# Editing a minibinder against a DUF4312 family protein

The target was a DUF4312 family protein from Erysipelotrichaceae.

Target sequence: MYKPISNFMGNNMESTQVLKTKKMEVKVSISGNDFNDTVGKLFQCMRKEVFQEIGKPVIQMDTEEVYFDDVQKTEKTEKFLFVFMPRKKDYFTITARINVIVKYIDLE

Starting binder: QDEDEDEDKKKKKQRKMNKVAQKLFAEFWNELNRALGFAGDDDDDDDDEEAAVRKLETKFAGKLLKEIEKILNQ

Predicted complex (target, then binder):
Amino acid sequence: MYKPISNFMGNNMESTQVLKTKKMEVKVSISGNDFNDTVGKLFQCMRKEVFQEIGKPVIQMDTEEVYFDDVQKTEKTEKFLFVFMPRKKDYFTITARINVIVKYIDLE
Amino acid sequence: QDEDEDEDKKKKKQRKMNKVAQKLFAEFWNELNRALGFAGDDDDDDDDEEAAVRKLETKFAGKLLKEIEKILNQ
Repeated sequence: MYKPISNFMGNNMESTQVLKTKKMEVKVSISGNDFNDTVGKLFQCMRKEVFQEIGKPVIQMDTEEVYFDDVQKTEKTEKFLFVFMPRKKDYFTITARINVIVKYIDLE
Repeated sequence: QDEDEDEDKKKKKQRKMNKVAQKLFAEFWNELNRALGFAGDDDDDDDDEEAAVRKLETKFAGKLLKEIEKILNQ
């Protein structure tokens, strides 16, 4: 006749879920004179918004879809430094919506 | 009729940009997850982690820029 040692140890493995998944949409509108810098700010703003919205340790982020609502290039002339030295500068505007799937740790 | 053709070209270019961006963002997140997940808060040098993230953001900005310019020039 056996004393049952423990069957509850296997059942206890299901009771804790600290890894959670959330879907969120990040909307970003960025403008600037340097297109490379403007696109860099797009990535930076997206990352910061995800961390701020989640507010807990993020361990994985995946992009589900990206929609560009607006991408514009406008040329502007600057001449306020010297009247006789006009310069052209490109001005870029990017508006995007980014659907992100975030996995994070939630101990509460 | 001519306005309809311009609109179809815009939609096609926008679809191409969305596809390229989706691929580049997925790659960016994978590399970002590596940089943040393995560096953890256990490291004593937070400046190196932030610098690595900024390098990554600049790298993928350059990649996306090249692809957008390609599509806009078609």

All structures and outcomes described here were predicted by computer, and none was measured in an experiment.

## Round 1: Ala61Leu

The binder's Ala61, in its second helix, rested against Val39 on a target helix. Replacing it with leucine reduced predicted binding, and the starting design remained the running best. The variant could not be placed reliably on the target, so its contacts were unknown. Probably the two helices lay too close here to admit a larger, branched side chain.

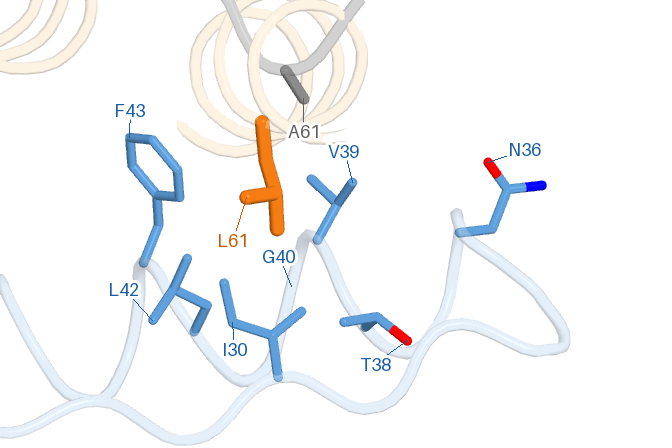
Ala61Leu near the target's Asn36, Val39, Gly40 and Phe43, with the old side chain gray, the new one orange and target residues blue. In every panel, a dashed line is a polar contact in that particular model; the discussion ignores those that don't recur across predictions.

## Round 2: Trp29Phe

Trp29, in the binder's first helix, lay against the target's Met46, Arg47, Met61, Asp62 and Thr63, and hydrogen-bonded to Thr63. With phenylalanine there, predicted binding was essentially unchanged, and the edit was not kept.

The smaller ring lost the hydrogen bond and the contact with Arg47, but held the rest and reached the target's Val100. The binder's Gln22 also settled against the target's Val66. Aromatic packing seemed to matter more here than the indole's hydrogen bond.

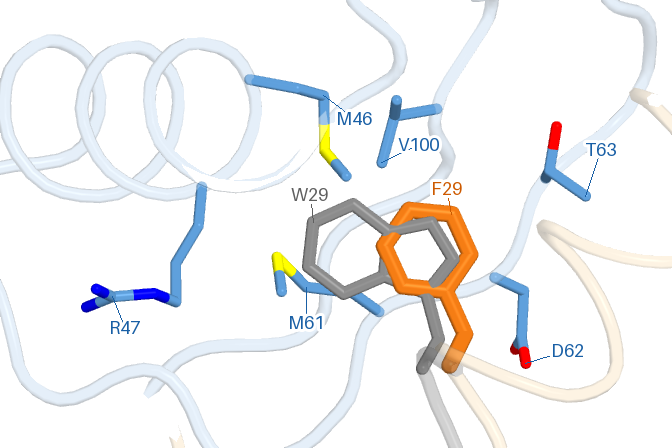
Trp29Phe among the target's Met46, Arg47, Met61, Asp62, Thr63 and Val100.

## Round 3: Leu36Val

Leu36, toward the end of the binder's first helix, only grazed the target's Phe51. Shortening it to valine left computed binding about level, so leucine stayed. Valine made no lasting contact with the target, although the binder's nearby Phe38 came to lie on the target's Ile59. So peripheral a position probably had little to lose.

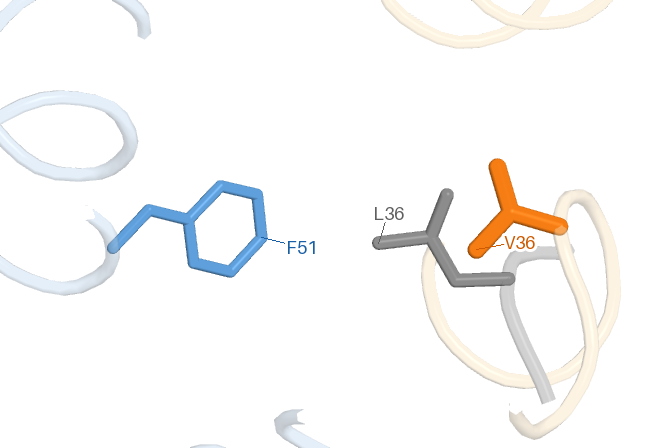
Leu36Val beside the target's Phe51.

## Round 4: Gln14Lys

The binder's Gln14, in the first helix, hydrogen-bonded to the backbone of Phe68 on a target strand. Lysine made no real difference to predicted binding and was not carried forward. It bonded to the backbone of the target's Asp69 instead, so one long, flexible donor had apparently stood in for another, with no evident benefit from the added charge.

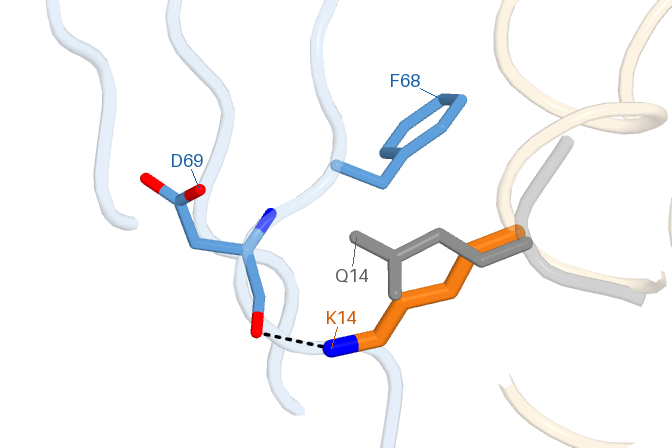
Gln14Lys with the target's Phe68 and Asp69.

## Round 5: Asn18Leu

A turn further along, the binder's Asn18 leaned on the target's Val66 and hydrogen-bonded to the backbone of Phe68. Computed binding went down when it became leucine, and the edit was dropped.

No trustworthy complex emerged. Leucine is close to asparagine in size, but its side chain cannot form hydrogen bonds, so it may have covered a polar backbone group on the target strand while leaving it without a partner.

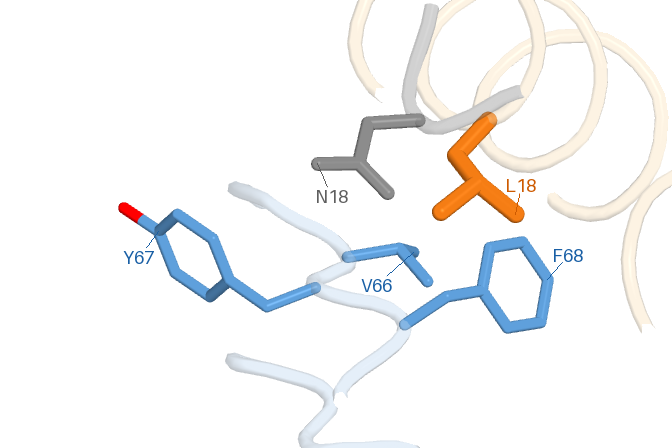
Asn18Leu, laid onto the earlier pose, near the target's Val66, Tyr67 and Phe68.

## Round 6: Glu57Met

Glu57, in the binder's second helix, lay along the target's Phe43 and Gln44 and formed a salt bridge with Arg47. Methionine in its place lowered predicted binding, so glutamate was retained. The variant's position on the target was uncertain. Methionine offered a similar reach but no charge, which pointed to the lost pairing with Arg47 as the likely cost.

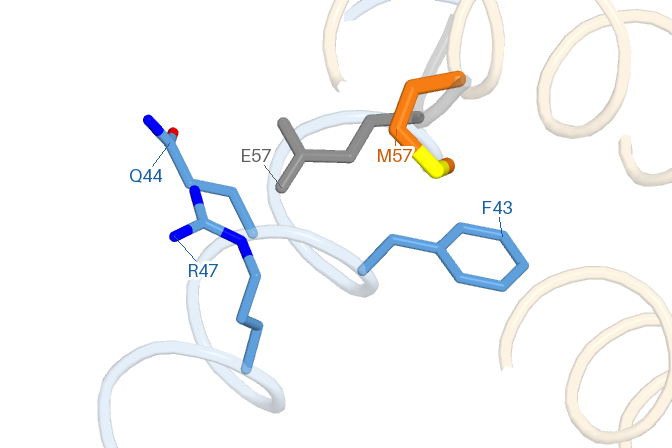
Glu57Met, superimposed on the earlier pose, with the target's Phe43, Gln44 and Arg47.

## Round 7: Ala21Asp

The binder's Ala21 tucked its methyl group from the first helix against the target's Val66 and Phe68. Predicted binding was reduced with aspartate, and this edit too was discarded. There was no dependable model of the complex to inspect, but a carboxylate pressed against those hydrophobic side chains would have had to shed water with little in return.

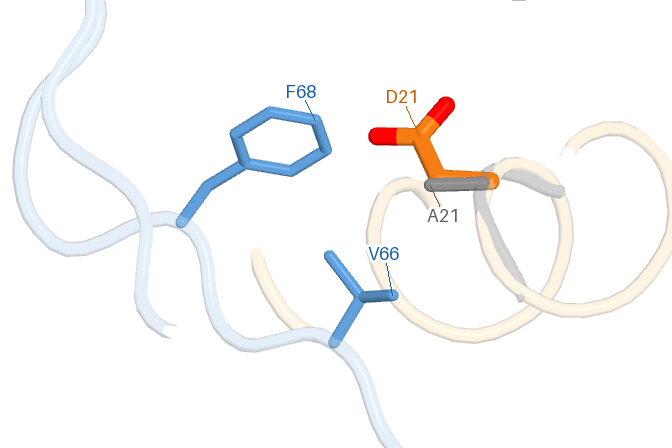
Ala21Asp, placed on the earlier pose, facing the target's Val66 and Phe68.

## Round 8: Gln14Asn

This round shortened the binder's Gln14, the residue bonded to the backbone of the target's Phe68, to asparagine. Computed binding held steady, and the running best kept its glutamine.

Asparagine merely brushed Phe68 and no longer made the hydrogen bond. Together with the lysine result, this suggested that the position accepted a range of polar residues and that its bond contributed little.

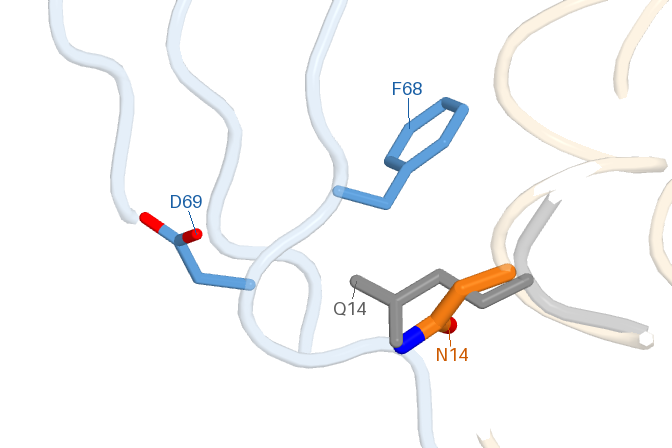
Gln14Asn next to the target's Phe68 and Asp69.

## Round 9: Phe25Leu

Phe25, in the binder's first helix, sat between the target's helix and strands, touching Leu42, Phe43, Met46, Thr63, Val66 and Ile98. Exchanging it for leucine left predicted binding much the same, and the edit was not adopted.

Leucine kept all of those neighbours except Leu42. Meanwhile the binder's Ile68 met the target's Phe68, and the binder's Glu69 met the target's Phe35. The pocket apparently did not require an aromatic ring, provided its occupant was hydrophobic and reasonably large.

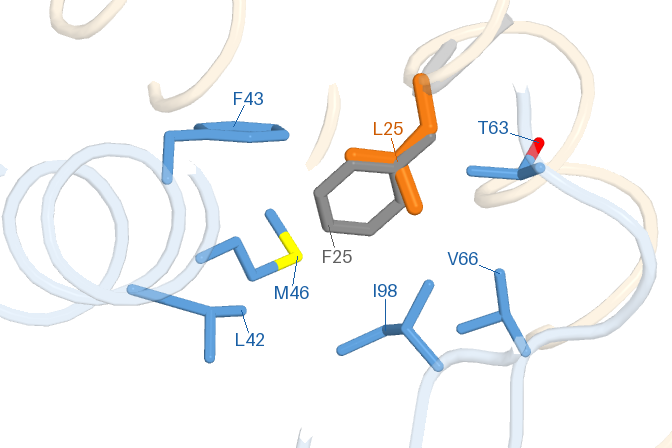
Phe25Leu among the target's Leu42, Phe43, Met46, Thr63, Val66 and Ile98.

## Round 10: Phe25Tyr

Next, the binder's Phe25 became tyrosine, adding a hydroxyl to the ring that lay against the target's Leu42, Phe43, Met46 and Ile98. Computed binding fell, and phenylalanine stayed. The variant found no convincing binding position. Since the smaller, nonpolar leucine had been tolerated, the hydroxyl probably either crowded the pocket or was buried without a partner.

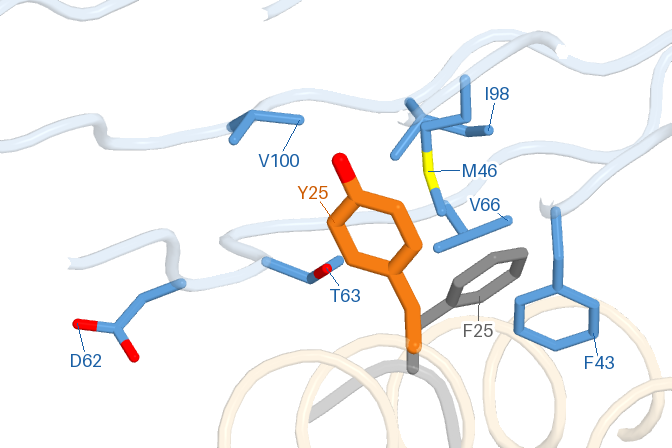
Phe25Tyr, overlaid on the earlier pose, near the target's Phe43, Met46, Thr63, Val66, Ile98 and Val100.

## Round 11: Leu64Tyr

Leu64, in the binder's second helix, nestled against the target's Val39 and Phe43. Substituting tyrosine reduced predicted binding, and the starting design was still the running best. The modelled complex was too uncertain to read. A long, rigid ring with a polar tip may simply have been a poor fit for the hydrophobic space that leucine filled.

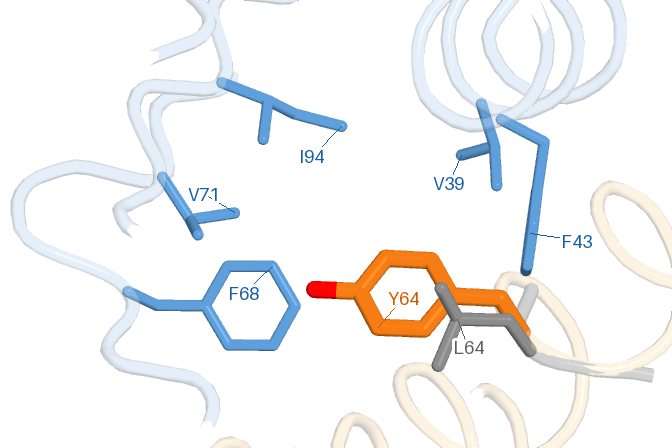
Leu64Tyr, set on the earlier pose, near the target's Val39, Phe43, Phe68, Val71 and Ile94.

## Round 12: Ala26Gln

Ala26, in the binder's first helix, made only glancing contact with Thr63 on a target strand. With glutamine there, computed binding went up, and the variant became the running best.

The longer side chain hydrogen-bonded to the backbone of the target's Met61 and Thr63, and the binder's Leu32 gained a contact with the target's Phe51. An amide can both donate and accept hydrogen bonds, which suits exposed strand backbone. Reaching groups that alanine could not was the likely source of the gain.

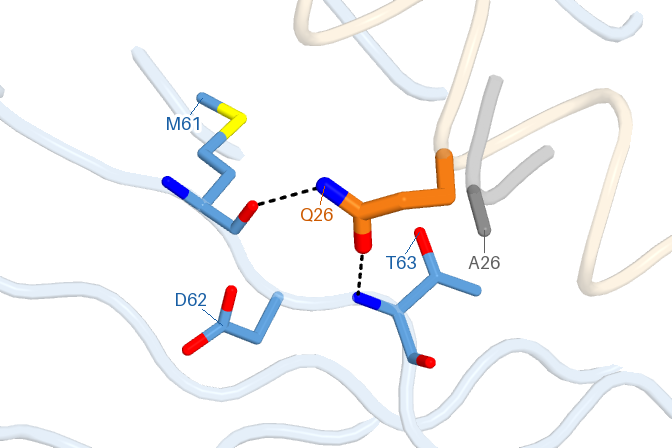
Ala26Gln alongside the target's Met61, Asp62 and Thr63.

## Round 13: Leu64Ala

On the design now carrying Gln26, the binder's Leu64 was trimmed to alanine, removing most of the side chain that met the target's Val39 and Phe43. Predicted binding dropped sharply, and the edit was rejected.

Alanine still touched Phe43 but lost Val39, and the binder's Asn18 came away from the target's Val66. New contacts appeared from the binder's Gln22, Phe25 and Ile68 to the target's Val66, Phe68 and Phe35, respectively, but evidently did not compensate. With tyrosine also disfavored, the site seemed to need a hydrophobic side chain of about leucine's size.

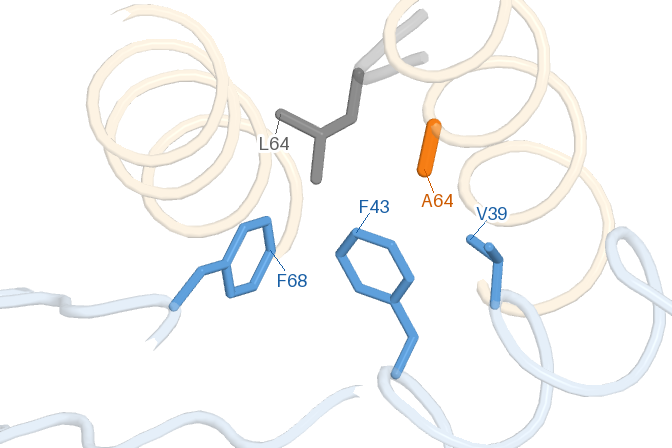
Leu64Ala with the target's Val39, Phe43 and Phe68.

## Round 14: Ile68Met

The binder's Ile68, late in the second helix, scarcely reached the target's Phe68 in the running best. Methionine improved predicted binding and was carried forward alongside Gln26.

The new side chain itself only skimmed the target's Phe35 and Val71. Farther off, the binder's Gln26 added a hydrogen bond to the target's Thr63, and the binder's Asn33 made one to the backbone of the target's Ile59. A flexible, unbranched residue may have let the binder seat better, but the local contacts did not explain the gain.

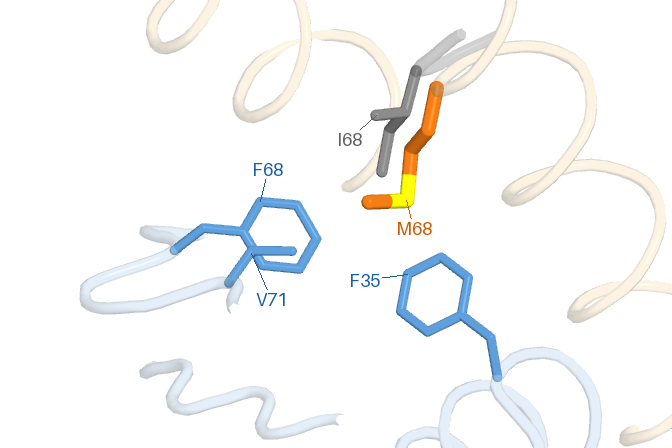
Ile68Met near the target's Phe35, Phe68 and Val71.

## Round 15: Phe25Tyr

Tyrosine replaced the binder's Phe25 again, this time in the design with Gln26 and Met68, where the ring lay on the target's Leu42, Phe43, Met46 and Ile98. Computed binding went down steeply, and the running best stood. Once more the complex could not be modelled with confidence. The gains elsewhere had apparently done nothing to make this hydrophobic pocket accept a hydroxyl.

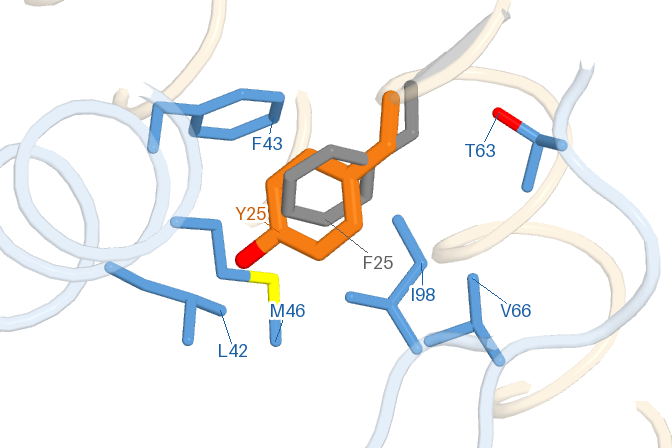
Phe25Tyr, laid onto the earlier pose, among the target's Leu42, Phe43, Met46, Thr63, Val66 and Ile98.

## Round 16: Leu65Ser

Leu65, in the binder's second helix, lay against Phe35 and Asn36 on a target helix. When it was changed to serine, predicted binding improved, giving a new running best.

Serine kept both neighbours, added the target's Val39 and hydrogen-bonded to Asn36. The binder's Met68 now pressed on the target's Phe68 and Val71, and its Glu69 on the target's Phe35, while the binder's Ala61 lost contact with Val39. A small polar residue probably suited Asn36 better and allowed this end of the helix to settle against the target.

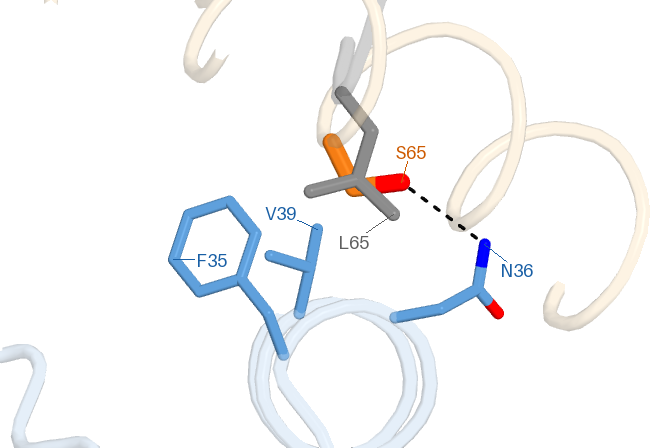
Leu65Ser with the target's Phe35, Asn36 and Val39.

## The final design

The best design of the run combined Ala26Gln, Ile68Met and Leu65Ser. Its predicted binding was greatly improved over the start, and its interface was modelled with confidence.

Final binder: QDEDEDEDKKKKKQRKMNKVAQKLFQEFWNELNRALGFAGDDDDDDDDEEAAVRKLETKFAGKLSKEMEKILNQ

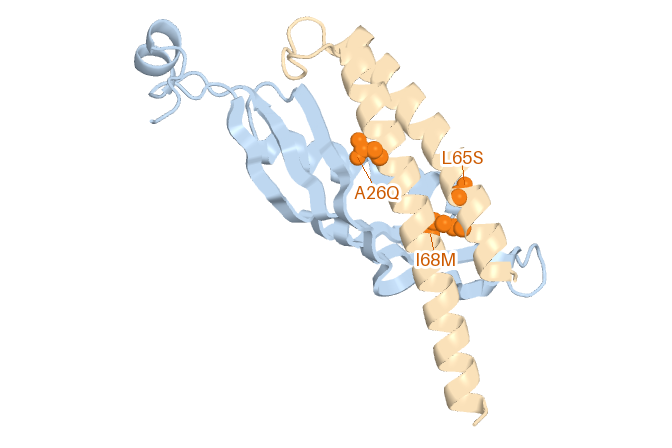
The whole final complex, with the target pale blue, the binder pale orange and the side chains that differ from the start as orange spheres.

## What this target wants from a binder

The predictions favored a closely fitted hydrophobic centre. Binder position 25 took phenylalanine or leucine in the pocket by the target's Phe43, Met46 and Ile98, and position 29 took tryptophan or phenylalanine by the target's Met61. Binder position 64 did best with leucine against the target's Val39 and Phe43. Alanine suited binder positions 21 and 61, and methionine was preferred to isoleucine at 68, near the target's Phe35, Phe68 and Val71.

Around that centre, the predictions favored polar side chains with definite partners. The binder's Asn18 and Gln26 bonded to target strand backbone, its Glu57 paired with the target's Arg47, and its Ser65 bonded to the target's Asn36. Binder positions 14 and 36 were indifferent to the substitutions tried.

The changes to avoid, by the same predictions, were tyrosine at binder position 25 or 64, alanine at 64, a negative charge at 21, added bulk at 61, and hydrophobic replacements for the binder's Asn18 or Glu57.